# Fitting a helical minibinder to a DUF1292 protein

How does a binder cover exposed hydrophobic side chains while satisfying the polar and charged groups around them? This site, on a DUF1292 domain-containing protein from Paenibacillus, poses that problem with nonpolar residues on β-strands bordered by amides, carboxylates and a lysine. The structures and effects described here are a structural model's predictions, plausible but untested by experiment.

Target sequence: MMKYGAEHEEHQFDLKFREAEERGQWRDLYLDLTFKAGQAQPEDLEDPSVLVICNQHGDIVQIVLHDGGCDCEFQFTPMEKAQIEDFVAKHVSV

Starting 80-residue binder: GPPSLMSLIAELLDLAFDVEENPDVDFEEVKRRLEEIIEKGRGKPKGIFLDALDYMERKARERGVYDFDLDELRERVERQ

The predicted pose of the binder on its target:
Amino acid sequence: MMKYGAEHEEHQFDLKFREAEERGQWRDLYLDLTFKAGQAQPEDLEDPSVLVICNQHGDIVQIVLHDGGCDCEFQFTPMEKAQIEDFVAKHVSV
Amino acid sequence: GPPSLMSLIAELLDLAFDVEENPDVDFEEVKRRLEEIIEKGRGKPKGIFLDALDYMERKARERGVYDFDLDELRERVERQ
Repeated sequence: MMKYGAEHEEHQFDLKFREAEERGQWRDLYLDLTFKAGQAQPEDLEDPSVLVICNQHGDIVQIVLHDGGCDCEFQFTPMEKAQIEDFVAKHVSV
Repeated sequence: GPPSLMSLIAELLDLAFDVEENPDVDFEEVKRRLEEIIEKGRGKPKGIFLDALDYMERKARERGVYDFDLDELRERVERQ
């Protein structure tokens, strides 16, 4: 994960589909996120989760990290986004 | 006041929808709109802009628009 003004670390996650919500032309996917064994969760990231915003065709348009259901200072790296994209493609019906 | 992260996401999604609904969209105009939204969002978490750049590059490629180049804009986002 990347934090503004800090050196980033690449993490591995366990992801679980929680729910989907339709929002006009968008479909919001809420995913539960836990760090894999041997991965250190950043101390100032307390309750991570993922919002994936898809269009009507199932294309991913945005991948947003939340902390406690709110925006936060952390961002996913490209490798971390690839993990999330792979999870959605394999395990989530859009 | 300054834009919220959610308002910036909404602008990026509106642009994505306009691209999806218009097969003849001008990708130079898409680039200009991306630049404008990114400038509004200086100091906000950059992941939403990187996602939008990735999405628009993919859409351009899918439509055979091979001269759509966002490399300089991506580098500017990475630096902020």

The binder meets the target mainly through helices 1 and 3. Each mutant is compared with the incumbent, the best design so far.

## The polar contacts and the rim

Binder D51, in helix 3, forms a salt bridge with target K81, touches Q62 and hydrogen-bonds to the I63 backbone. What does D51R do?

Predicted binding is far weaker, and the model cannot place the binder reliably. The likely cause is that a positive charge now faces the positive K81.

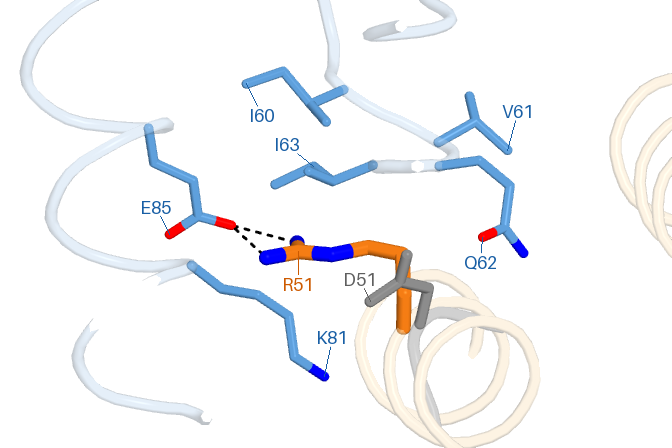
D51R near target Q62, I63 and K81, with the old side chain in gray, the new one in orange and target residues in blue. Dashes in these pictures mark polar contacts in a single prediction; the discussion ignores those that don't recur across predictions.

In helix 1, binder F17 rests against target Q25 and W26, and binder E20 hydrogen-bonds to target N55. How do F17W and E20M fare together?

The modelled interaction gets stronger, and this mutant becomes the incumbent. W17 touches Q25, M20 lies against W26, and binder M6 reaches target L51. Added nonpolar contact may outweigh the lost hydrogen bonds to target N55, I63 and K81, though neither substitution can be credited alone.

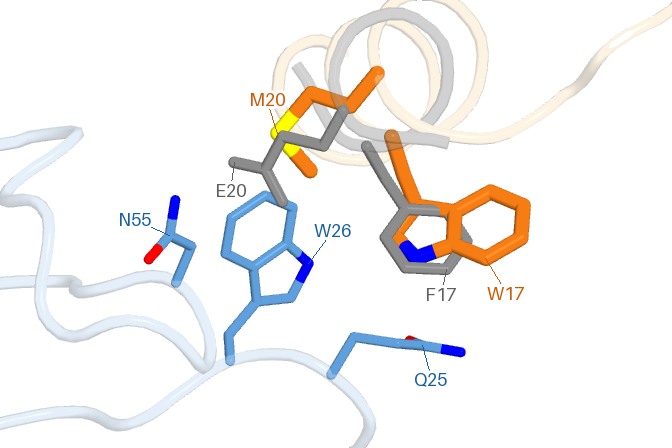
F17W and E20M beside target Q25, W26 and N55.

Binder I48, in helix 3, makes a backbone hydrogen bond to target Q62. Does its isomer, in I48L, make a difference?

Computed binding goes down. L48 keeps the same hydrogen bond, so the contacts leave the decline unexplained.

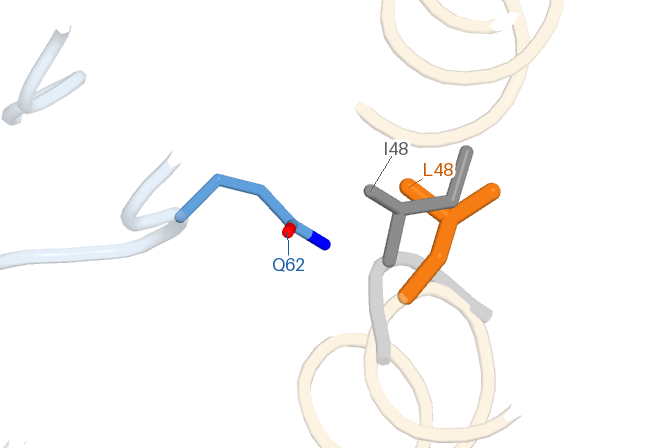
I48L next to target Q62.

## Helix 1 along the strands and the D71 loop

Binder L5 lies against target D71, binder M6 touches target L51, and both make backbone hydrogen bonds to D71. What follows from L5P with M6F?

Predicted binding falls steeply, with no dependable bound arrangement. Proline has no backbone NH to donate, and phenylalanine may crowd the strands, but either could be responsible.

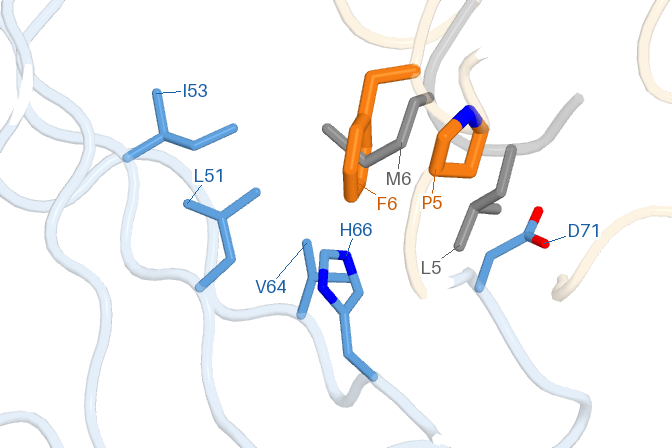
L5P and M6F near target L51, V64 and D71.

Binder L5 meets target D71 through both packing and its backbone. How does a small hydroxyl side chain, in L5S, compare?

The modelled interaction gets much weaker. S5 does hydrogen-bond to D71, binder K44 gains a salt bridge to it, and binder W17 reaches target W26. Leucine's packing and backbone bond are gone, however, suggesting that serine is too short to sit the same way.

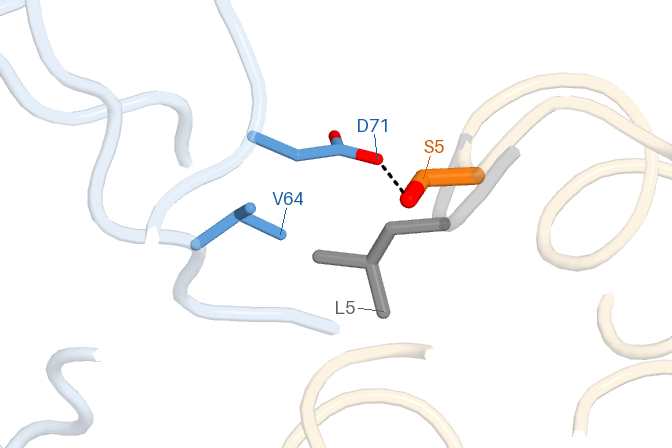
L5S beside target V64 and D71.

Binder L13 covers target W26, I53 and V61, while binder P45, in the loop before helix 3, touches target Q75. What happens with L13A and P45R?

Computed binding drops sharply, and the binder's placement becomes uncertain. Alanine probably leaves the hydrophobic patch uncovered, though replacing the rigid proline could also contribute.

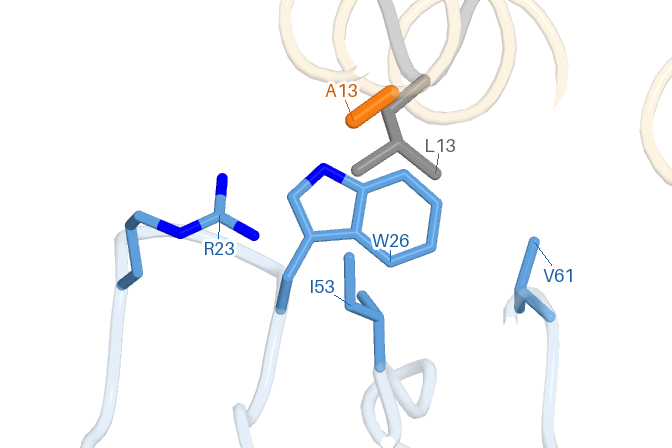
L13A, laid onto the earlier design's pose, with target W26, I53 and V61.

Back at binder L5, which sits against target D71, what does an aromatic ring do in L5F?

Predicted binding is much weaker. F5 still touches D71 but loses the backbone hydrogen bond, while binder D51 regains its bond to target I63. The rigid ring may shift the start of the helix against the loop.

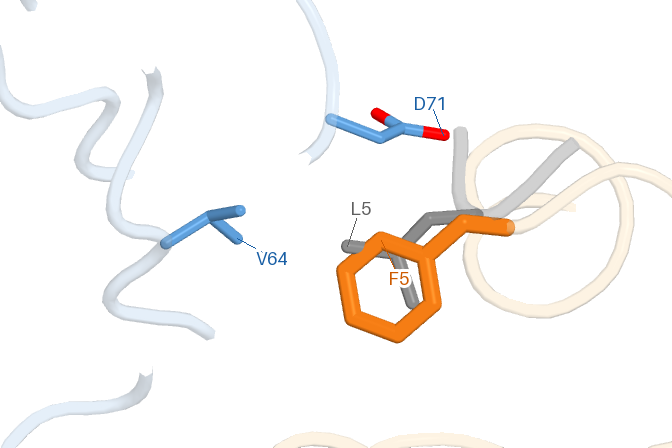
L5F with target V64 and D71.

Binder L13 faces the aromatic target W26, along with I53 and V61. How does L13Y fare?

The modelled interaction weakens greatly, and no convincing complex emerges. Tyrosine may be too large for this space, and its hydroxyl would have few partners among these side chains.

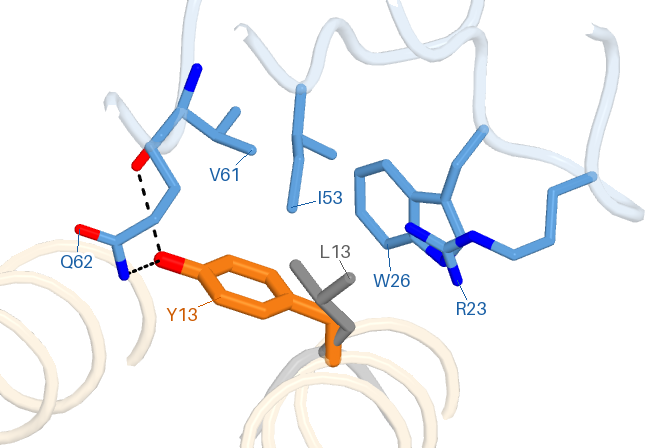
L13Y among target W26, I53 and V61.

One helical turn away, binder I9 touches target V64. What comes of moving its branch point with I9L?

Computed binding goes down. L9 meets target I53 and Q62 instead of V64, while binder M6 loses target L51 and binder L13 loses V61. The new shape seems to disturb its neighbors' packing.

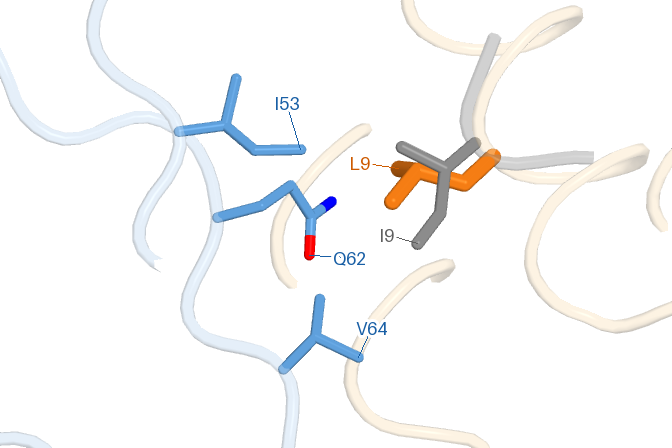
I9L near target I53, Q62 and V64.

Binder M6 contacts target L51 and D71, and binder L13 covers target W26, I53 and V61. What is the effect of M6L with L13K?

Predicted binding is far weaker, without a trustworthy docking position. Burying lysine's charge on a nonpolar patch is a plausible cause, but the part played by M6L cannot be separated.

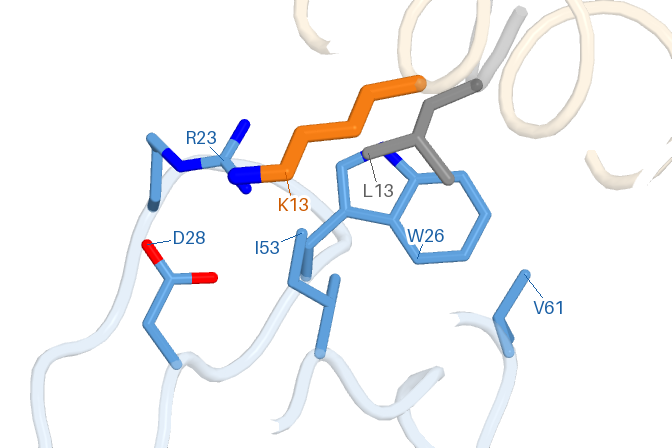
L13K, laid onto the earlier design's pose, with target W26, I53 and V61.

Consider binder L5 again, with its packing and backbone bond to target D71. Where does an amide, in L5Q, leave the design?

Computed binding is essentially unchanged, so the incumbent stays. Q5 keeps both interactions and adds a hydrogen bond to the target C72 backbone, while binder I9 gains target Q62. A flexible side chain of roughly leucine's size apparently fits, even with a polar tip.

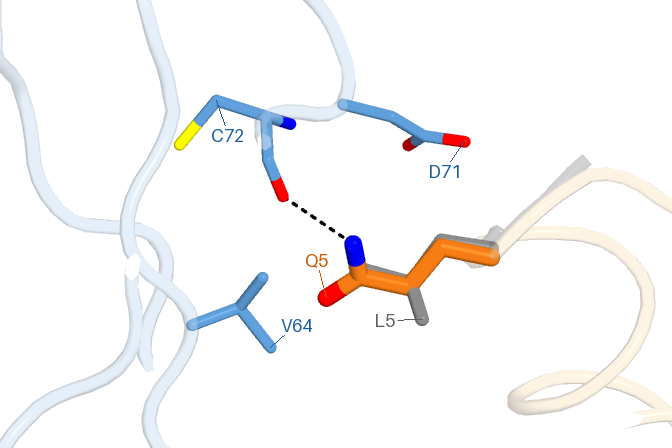
L5Q beside target D71 and C72.

## Helix 3 and the loop before it

Binder K46 only grazes target Q75, whereas binder Y55 hydrogen-bonds to target N55 and leans on V61. What do K46E and Y55I bring?

The modelled interaction gets weaker. E46 hydrogen-bonds to Q75 and I55 still touches V61, but the N55 bond disappears, as does the salt bridge from binder K59 to target D59. Losing these polar links may outweigh the gains elsewhere, although the two substitutions are not tested apart.

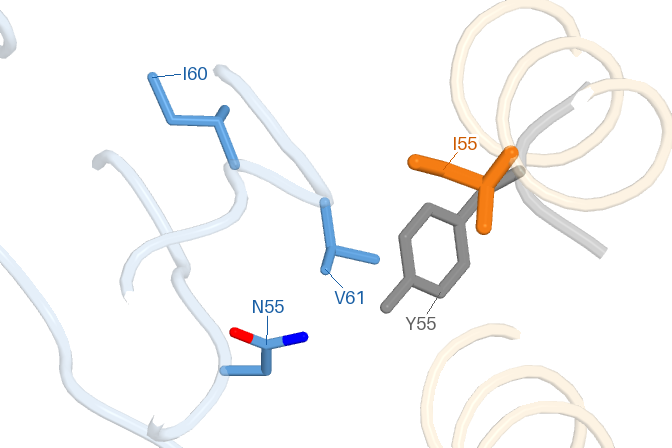
Y55I near target N55 and V61.

Binder A52 makes only faint contact with target Q62. How does the longer side chain of A52M behave?

Predicted binding is stronger, and this mutant takes over as the incumbent. M52 lies across target V61 and Q62, probably filling space that alanine leaves open, even though binder L13 gives up its V61 contact.

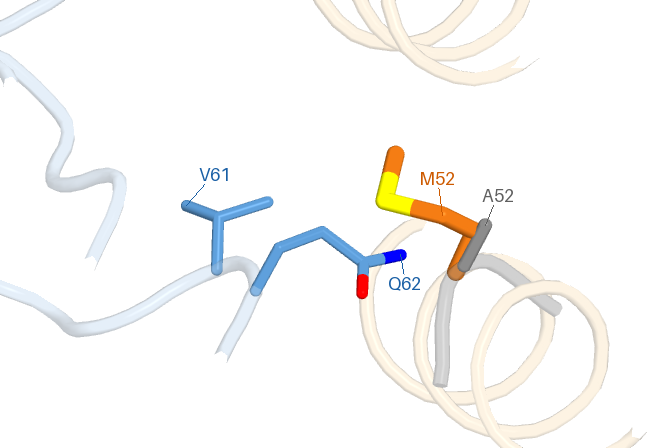
A52M with target V61 and Q62.

In this incumbent, binder I48 both touches target Q62 and hydrogen-bonds to it through the backbone. What about I48H?

Computed binding goes up, and the substitution is kept. H48 retains the backbone bond, adds a side-chain hydrogen bond to Q62 and rests on target V64. Binder M6, I9 and P45 also gain contacts. Imidazole offers a flat face and polar nitrogens, which likely suits a spot between a valine and an amide.

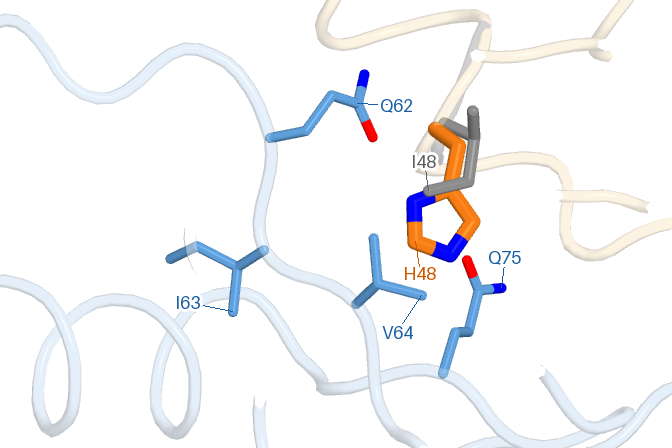
I48H beside target Q62 and V64.

Binder P45 now nestles against target E73 and Q75. What does a negative charge do here, in P45E?

Predicted binding holds about level, and the incumbent remains. E45 finds no stable partner, and binder G47 loses its backbone bond to Q75. New links may compensate, as binder K44 forms a salt bridge with E73 and binder H48 hydrogen-bonds to Q75.

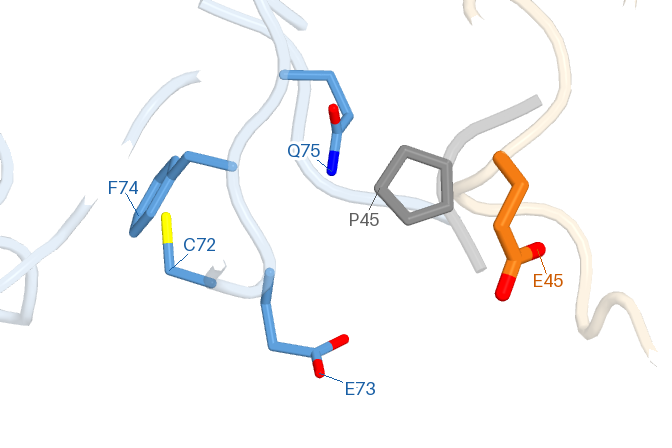
P45E near target E73 and Q75.

## The edges of the helix 1 contact

Binder W17 touches target Q25. What results from exchanging its rings for a flexible chain in W17M?

The modelled interaction stays much the same, so W17 is retained. M17 reaches both Q25 and W26, suggesting that this position does not require an aromatic ring.

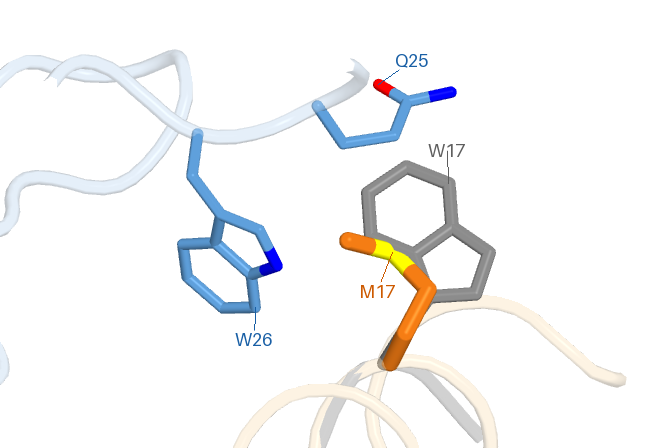
W17M with target Q25 and W26.

Binder L5 still lies against target D71, now without the backbone hydrogen bond. How does L5Y, a ring bearing a hydroxyl, fare?

Computed binding plunges, and the model finds no reliable placement. Together with L5F, this suggests that an aromatic ring is too bulky or rigid here.

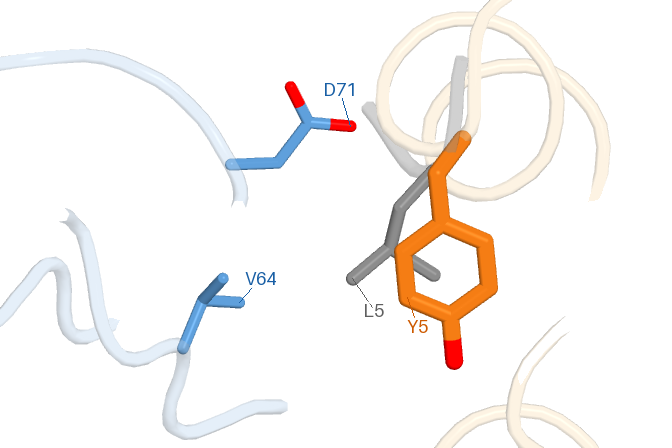
L5Y beside target V64 and D71.

## What the target asks of a binder

The best design carries F17W, E20M, A52M and I48H. Its interface is modelled with confidence, and its predicted binding is far stronger than that of the starting design.

Final sequence: GPPSLMSLIAELLDLAWDVMENPDVDFEEVKRRLEEIIEKGRGKPKGHFLDMLDYMERKARERGVYDFDLDELRERVERQ

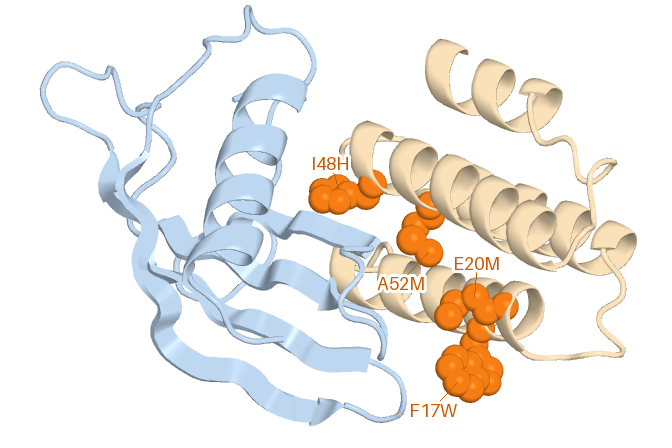
The final complex, with the target in pale blue, the binder in pale orange and the side chains that differ from the start as orange spheres.

Along helix 1, the predictions favor closely fitted aliphatic side chains: binder L13 over target W26 and I53, isoleucine rather than leucine at 9, and M6 against target L51, V64 and D71. Position 5 takes leucine or glutamine beside D71, and position 17 takes tryptophan or methionine beside target Q25. The value of M20 alone is unresolved.

Along helix 3, they favor methionine at 52 to cover target V61, and histidine at 48 to hydrogen-bond with target Q62 while touching V64. The polar pairings to keep are binder D51 with target K81 and, less certainly, binder Y55 with target N55 and binder K59 with target D59. Loop position 45 tolerates proline or glutamate.

The predictions argue against a positive charge at 51, leucine at 48, serine or an aromatic ring at 5, and tyrosine at 13. Proline at 5 and alanine or lysine at 13 also look unfavorable, though each appears only alongside another substitution.